User: A tyrosine sits on a helix of the bacterial protein XisI, near a methionine, a leucine and several loops. What does this site want from a helical minibinder?
The target is MDKLNQYQTIIQDLLLEHAKTKPAYGDIEVDVSFDAERHHYQIWHTGWLQKRWVHHCPMHFTIRNNKIWLLANSTEYDLAQELVEQGVPKQDIVLGFHPSYMRELSDYAVG
The starting binder is MSKKEKLKELKKELKELRKNVKKQIKEVPEHKKKMAKKLYKDVEKLEKNPFAPLEKVGKLMLKVHSKMMALGLQLPEQVMSVLQKIYDAKKQ

Predicted complex (target, then binder):
């Protein structure tokens, strides 16, 4: 199994597992959105919490140059460490929401 | 600017960040307040360690930035500017 297919499977399985948990408050739907051609893998929360329309993406991965880019994590889960636990080397994980100079100080890849 | 001067500037900006985070904790959703309190403690730890090695300061800043993003907050431009200056000085 090539690296791209392996990483795609890991990301999709991880997001599907997280999507099983629905917020306990409000009328919030949890959906996964997988674009395997452009390699964007997301969880979306949509719905009403009292008088507020909720529309946000708590988890977002992409794959670039055979590395997994974490673009959004608005949760308490350490998603990068979860990838490591599934066998992804730290040098194939990029915390994309950090500027590149900050990534040089982490254990993960710069890009 | 010397390394000591850059760290003093960072400490000043981190003090302002800590005050801002304390104010913003009141506005985060109840289910995120535990993370917001952890963010406050991390910022407080950074502020109190002006002589920590650059690598340790950088790693703690990564944790702060990640928590701020998770809470829908932005790291202030002033803090980012000081960090960039410290990073650029290391490369020289």
């Amino acid at each position: 199994m090539d690296k791209l297919n392996q990483y795609q499977t890991i990301i999709q399985d991880l997001l599907l597992e997280h999507a099983k948990t629905k917020p306990a408050y409000g009328d919030i739907e949890v959906d996964v959105s997988f674009d395997a051609e452009r390699h964007h893998y997301q969880i979306w929360h949509t719905g009403w919490l009292q008088k507020r329309w909720v529309h946000h993406c708590p988890m977002h991965f992409t794959i670039r140059n055979n590395k997994i880019w974490l673009l959004a994590n608005s949760t308490e889960y350490d998603l990068a460490q979860e990838l490591v636990e599934q066998g992804v080397p730290k040098q194939d994980i990029v915390l994309g929401f950090h500027p590149s100079y900050m990534r040089e100080l982490s254990d993960y890849a710069v890009g | 600017m010397s390394k000591k001067e850059k760290l003093k500037e960072l400490k000043k900006e981190l003090k302002e960040l800590r005050k801002n985070v304390k104010k913003q904790i009141k506005e985060v959703p109840e289910h995120k307040k535990k993370m917001a309190k952890k963010l406050y403690k991390d910022v407080e730890k950074l502020e109190k360690n002006p002589f920590a090695p650059l690598e340790k300061v950088g790693k703690l800043m990564l944790k702060v930035h990640s928590k701020m993003m998770a809470l829908g907050l932005q790291l202030p431009e002033q803090v980012m500017s000081v960090l960039q200056k410290i990073y650029d000085a290391k490369k020289q």

Advisor: The starting binder has no confidently modelled pose. All structures and changes in binding here come from computation, not measurement. Each candidate mutates the running best, initially this starting binder, and is compared with it.

User: True or false: with p.Lys34Arg + p.Leu62Trp, the binder no longer binds as well as the running best.

Advisor: True, it is predicted to bind less well. Helix 2 keeps its positive charge and helix 3 gains a bulky ring, but without a reliable pose, contacts cannot explain the decline.

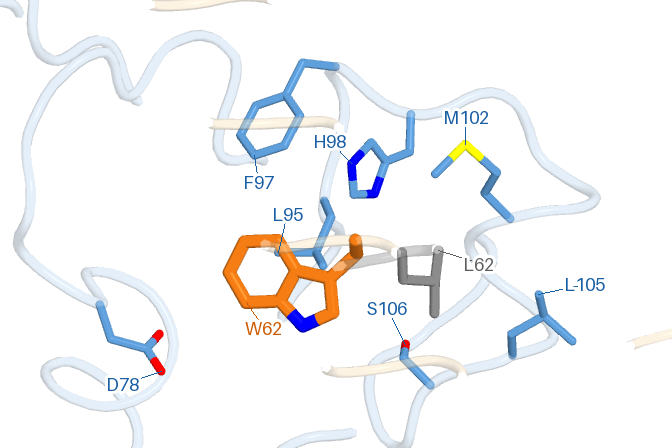
Binder p.Leu62Trp near target Phe97, His98, Met102 and Leu105, with the old side chain gray, the new one orange and target residues blue. Here and below, any dashes link polar atoms that lie close in one sampled model; the text follows the consensus of the predictions, so the two can differ.

User: After p.Gly58Asn + p.Ala70Asn + p.Met80Lys + p.Gln84Tyr, does it bind more or less avidly?

Advisor: Less avidly, the prediction suggests. These changes to helices 3 and 4 leave the pose uncertain, and none can be blamed individually.

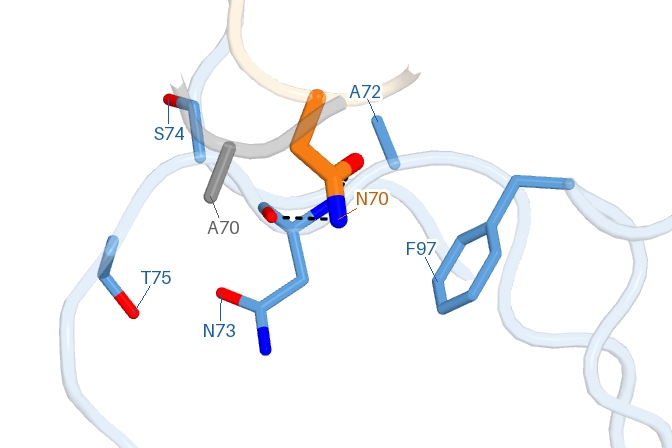
Binder p.Ala70Asn near target Asn73, Ser74 and Thr75.

User: Does p.Leu83Phe make it attach better than before?

Advisor: Yes, far better in the prediction. A confident pose emerges, with the new ring on binder helix 4 resting against target Met102. Phenylalanine's broad face plausibly covers that nonpolar side chain better than leucine can. This becomes the running best.

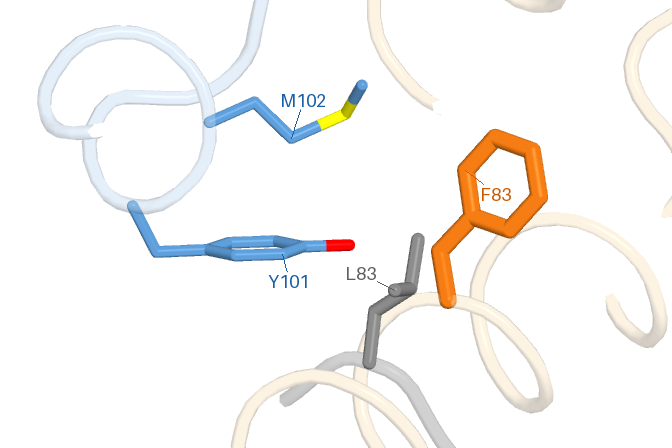
Binder p.Leu83Phe with target Tyr101 and Met102.

User: True or false: p.Ala70Met + p.Gln84Leu weakens binding.

Advisor: True, predicted binding falls. Binder residue 70 trades its contact with target Ser74 for a backbone hydrogen bond with Thr75 and packing against Glu76 and Tyr77. Binder residue 84 still touches target Tyr101 but loses its backbone hydrogen bond to it.

Elsewhere, binder Phe83 gains target Tyr101, while binder His31 and Leu54 lose target Tyr25 and Leu105, respectively. The whole binder may be shifting.

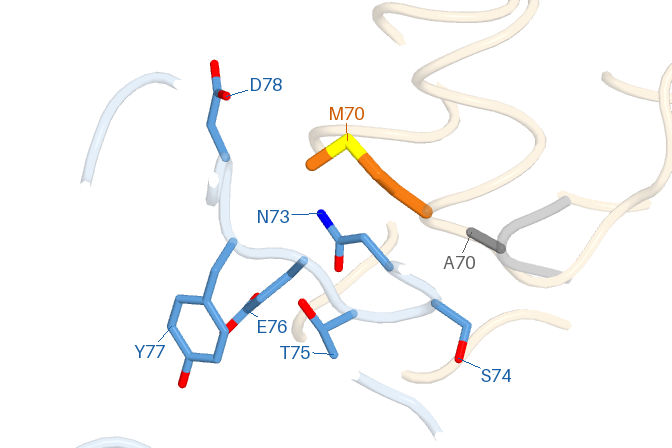
Binder p.Ala70Met with target Ser74, Thr75, Glu76 and Tyr77.

User: After p.Ser66Ala + p.Ala70His, is binding more or less avid?

Advisor: Less avid, as modelled. Binder His70 keeps target Ser74, adds Asn73 and Phe97, and hydrogen-bonds to the Asn73 backbone. Binder Ala66 touches target Phe97 but lacks the hydroxyl that bonded to target His98. That loss or the bulk at 70 could be responsible.

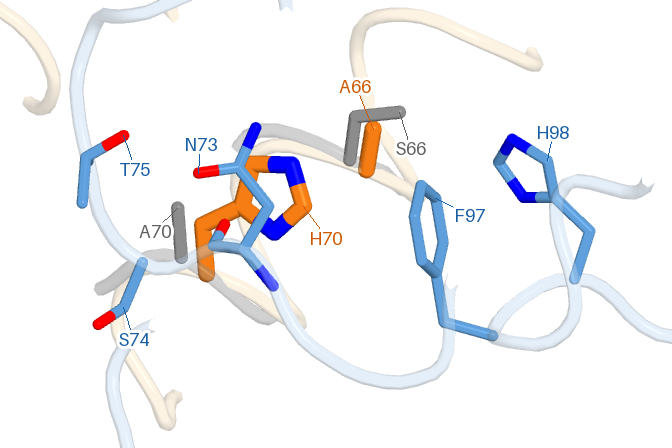
Binder p.Ala70His + p.Ser66Ala with target Asn73, Ser74, Phe97 and His98.

User: Does it attach better with p.Met35Tyr + p.Leu62His + p.His65Met + p.Tyr87Ile?

Advisor: No, predicted attachment is far worse, and the pose becomes unreliable. In the running best, binder Met35 lies against target Glu76, and binder Leu62 against target His98, Met102, Leu105 and Ser106. Binder His65 hydrogen-bonds to target His98 and touches Met102. Binder Tyr87 covers target Tyr101 and Leu105 and hydrogen-bonds to Glu104. With all of them replaced together, their individual importance is unclear.

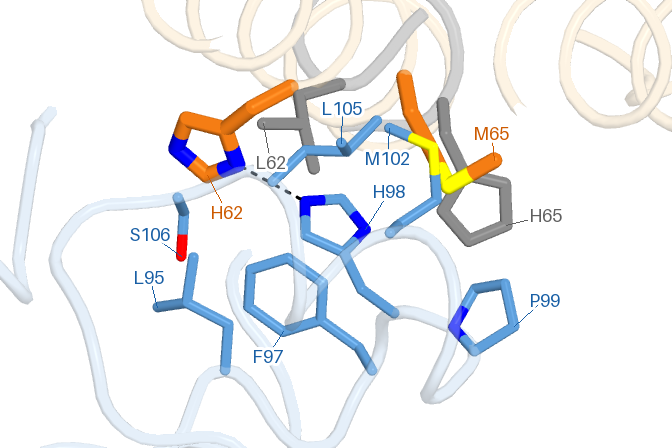
Binder p.Leu62His + p.His65Met near target His98, Met102 and Leu105.

User: True or false: with p.Met69Arg, it no longer binds as well.

Advisor: False; it is expected to bind about as well. Both side chains lean on target Phe97 from helix 3, arginine perhaps using its hydrocarbon stem. Binder His31 loses its hydrogen bond to target Tyr25 at little apparent cost. The running best keeps Met69.

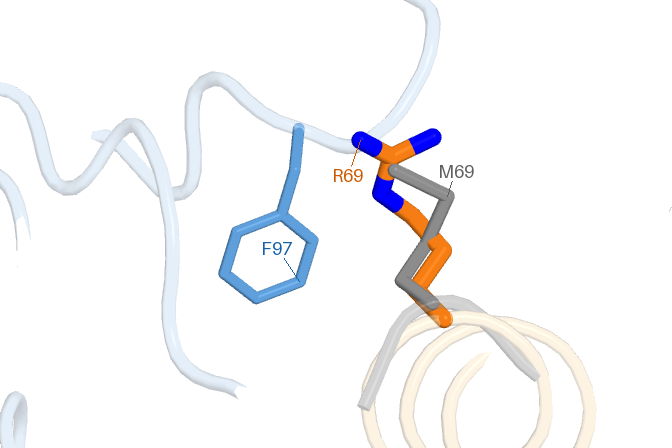
Binder p.Met69Arg with target Phe97.

User: After p.Met35Pro, does it bind more or less avidly?

Advisor: Less avidly, by prediction. Proline touches target Glu76 just as methionine does, so the contacts offer no explanation. Lacking a backbone amide hydrogen, it may disturb binder helix 2.

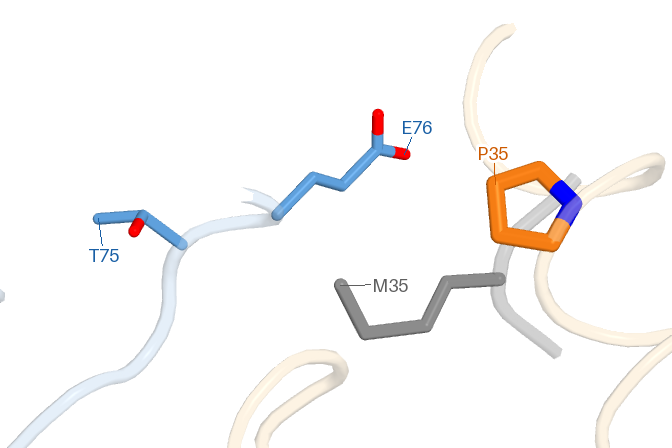
Binder p.Met35Pro with target Thr75 and Glu76.

User: Does p.Gln84Lys make it attach better?

Advisor: Yes, the computed attachment improves. Like glutamine, binder Lys84 packs against target Tyr101 and hydrogen-bonds to it through its own backbone. Its long stem may suit the ring, though the unchanged contacts leave the reason open. It joins the running best.

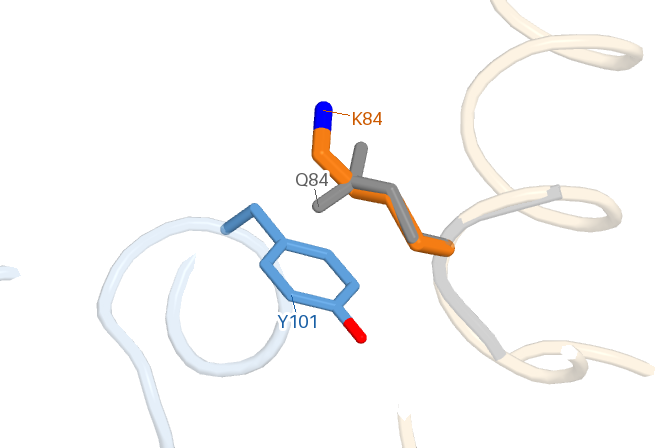
Binder p.Gln84Lys with target Tyr101.

User: True or false: p.Ser66Thr + p.Val79Thr + p.Met80Asp + p.Lys90Tyr weakens binding.

Advisor: False; it is predicted to bind better, and all are carried forward. Binder Thr66 keeps the hydrogen bond to target His98 and, with its extra methyl, also reaches Phe97. Binder Met80 touches target Pro99, whereas Asp80 packs against Tyr101 and hydrogen-bonds to it through both side chain and backbone. Binder Phe83 now meets that tyrosine too.

Binder positions 79 and 90 make no lasting target contact. The changes at 66 and 80 are plausible contributors, but neither is tested alone.

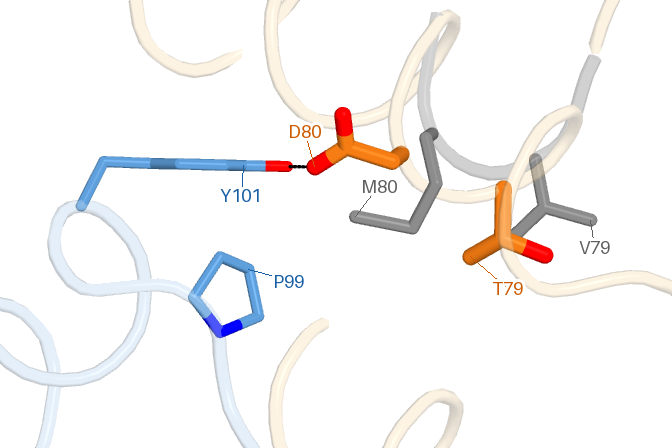
Binder p.Met80Asp + p.Val79Thr with target Pro99 and Tyr101.

User: After p.Leu62Phe, is binding more or less avid?

Advisor: Much less avid, as modelled. The ring keeps target His98 and Ser106 and reaches Leu95, but gives up Met102 and Leu105. Binder Thr66 loses target Phe97, and binder Lys84 its hydrogen bond to target Tyr101. The ring seems to fit this hydrophobic patch poorly.

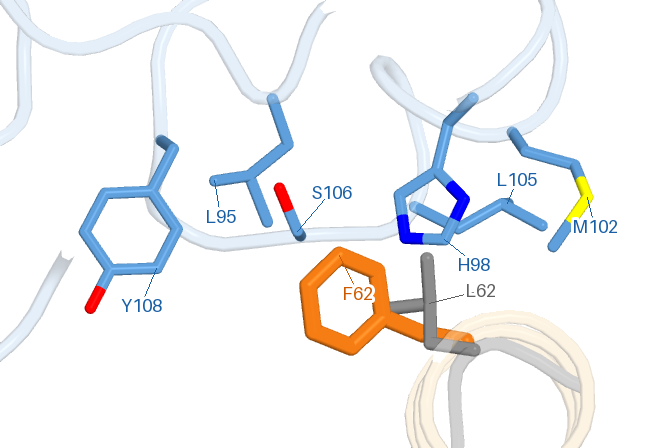
Binder p.Leu62Phe with target Leu95, His98, Met102, Leu105 and Ser106.

User: Does it attach better after p.Met35Arg?

Advisor: No, it is expected to attach less well. Arginine keeps the contact with target Glu76 and adds a hydrogen bond to the target Thr75 backbone. Those contacts do not explain the decline, but an extra bond evidently guarantees no gain.

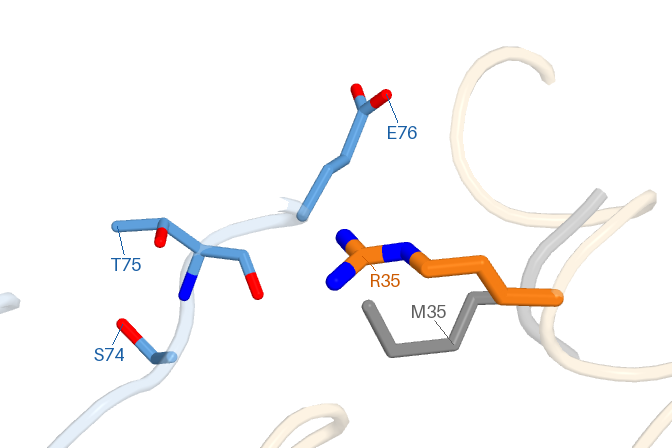
Binder p.Met35Arg with target Thr75 and Glu76.

User: True or false: with p.His31Tyr + p.His65Gln + p.Asp80Trp + p.Lys84Tyr, it no longer binds as well.

Advisor: True, predicted binding is far worse, with no trustworthy pose. This replaces the binder histidines that hydrogen-bond to target Tyr25 and His98, and puts large rings at 80 and 84, beside target Tyr101. Lost bonds and crowding are both possible causes.

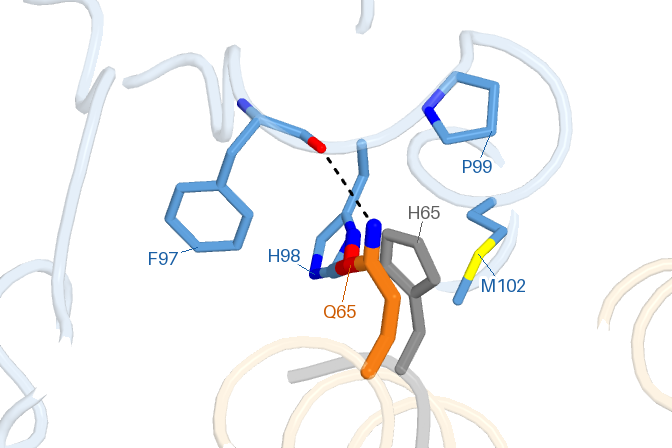
Binder p.His65Gln near target Phe97, His98 and Met102.

User: After p.Ala70Met alone, does it bind more or less avidly?

Advisor: Far less avidly, the prediction says. Binder residue 70 again leaves target Ser74 for Thr75, Glu76 and Tyr77. Binder His31, Leu62 and Thr66 lose their packing against target Tyr25, His98 and Phe97, respectively. Alanine's small size probably lets helix 3 sit close to this loop.

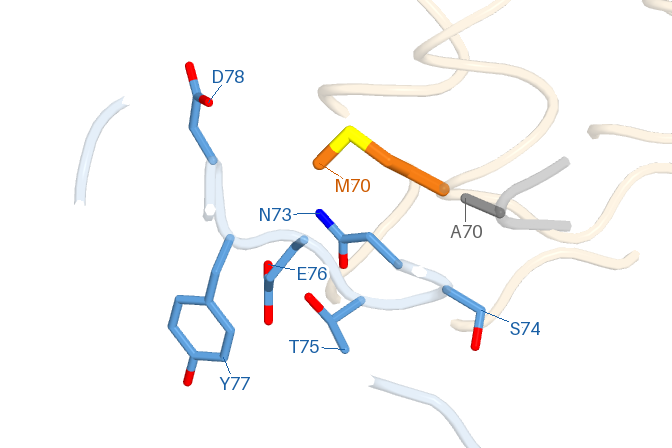
Binder p.Ala70Met with target Ser74, Thr75, Glu76 and Tyr77.

User: Does p.Lys32Ser + p.Met61Leu + p.Ala70Leu + p.Lys91His make it attach better?

Advisor: No, computed attachment is far worse, and no pose is dependable. In the running best, binder Lys32 hydrogen-bonds to the target Ser74 backbone, binder Met61 grazes target Met102 and Leu105, and binder Lys91 brushes target Glu104. Crowding at 70 would fit the earlier results, but is not isolated here.

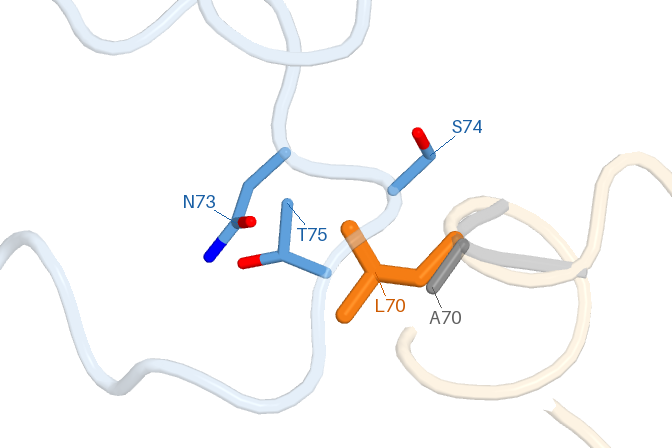
Binder p.Ala70Leu, overlaid on the earlier design's pose, near target Asn73, Ser74 and Thr75.

User: True or false: p.Met61Lys weakens binding.

Advisor: True, predicted binding drops sharply and the pose becomes uncertain. Although binder Met61 only skims target Met102 and Leu105, a charge beside those nonpolar residues may be costly, or may disrupt the binder's own helix packing.

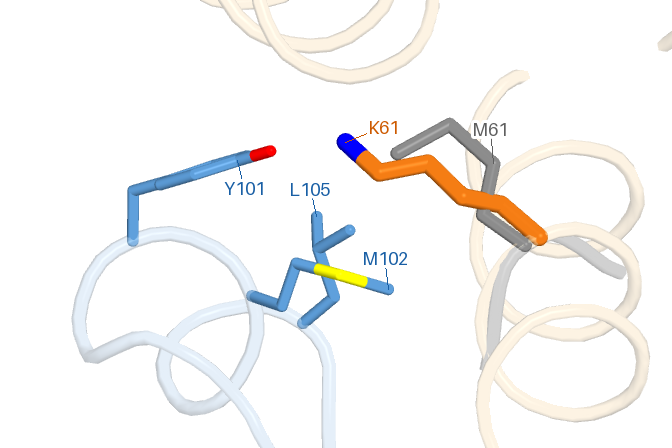
Binder p.Met61Lys near target Tyr101, Met102 and Leu105.

User: After p.Leu62Met, is binding more or less avid?

Advisor: Much less avid, as modelled. Methionine touches the same target residues as leucine, His98, Met102, Leu105 and Ser106, yet binder Lys84 loses its backbone hydrogen bond to target Tyr101. Leucine's compact, branched shape may matter, since every replacement tried belongs to a worse candidate.

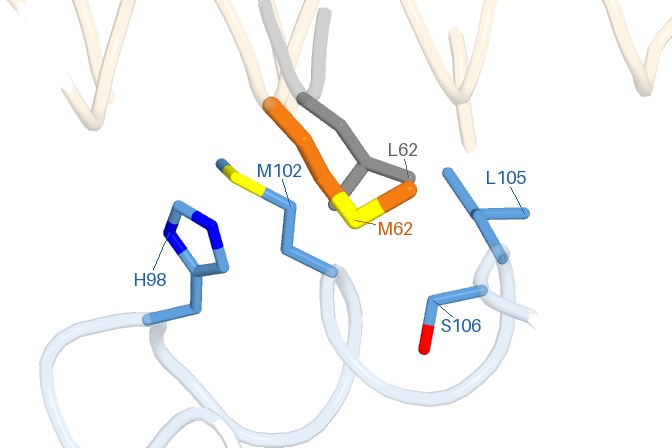
Binder p.Leu62Met with target His98, Met102, Leu105 and Ser106.

User: Does it attach better after p.Leu10Ala + p.Pro76Gln?

Advisor: Yes, it is predicted to attach better, and both are kept. Neither position, in binder helices 1 and 4, steadily touches the target before or after. Any benefit is presumably indirect, perhaps through the binder's fold.

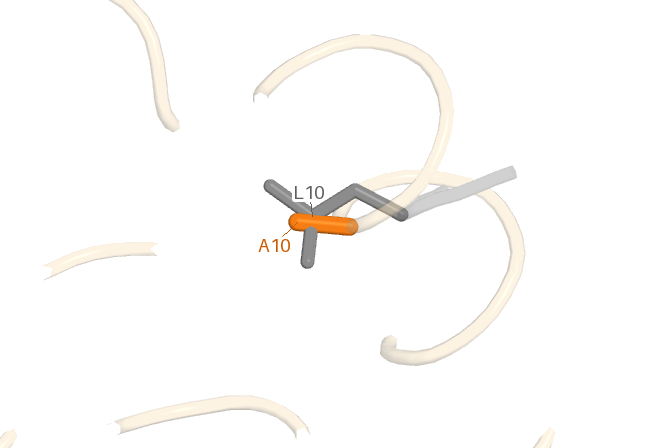
Binder p.Leu10Ala, with no target residue close enough to draw.

User: Which design is best overall?

Advisor: That last candidate, which has a confidently modelled interface and far better predicted binding than the start. It carries p.Leu10Ala + p.Ser66Thr + p.Pro76Gln + p.Val79Thr + p.Met80Asp + p.Leu83Phe + p.Gln84Lys + p.Lys90Tyr.
Its sequence is MSKKEKLKEAKKELKELRKNVKKQIKEVPEHKKKMAKKLYKDVEKLEKNPFAPLEKVGKLMLKVHTKMMALGLQLQEQTDSVFKKIYDAYKQ

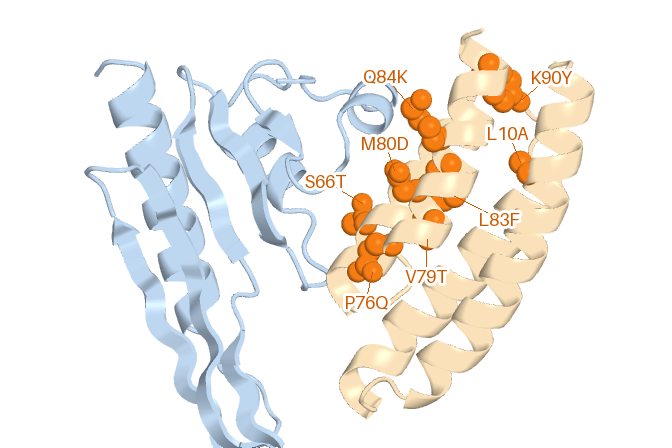
The final complex, with the target pale blue, the binder pale orange and side chains that differ from the start as orange spheres.

User: So what does this target want from a binder?

Advisor: The predictions favor surrounding target Tyr101 with binder helix 4. Aromatic Phe83 covers it and Met102, Asp80 supplies hydrogen bonds, long Lys84 lies against it, and Tyr87 adds a ring whose hydroxyl reaches target Glu104. Only the choices at 83 and 84 are supported by single mutations.

On helix 3, they favor branched Leu62 against target Met102 and Leu105, with nonpolar Leu54 and Met61 nearby. Binder His65 and Thr66 provide hydrogen-bonding groups for target His98, and small Ala70 fits beside target Ser74. On helix 2, the best design keeps His31 at target Tyr25, Lys32 at the target Ser74 backbone and Met35 at target Glu76.

In the binder, the predictions argue against bulk at 70, replacing Leu62, lysine at 61, and proline or arginine at 35.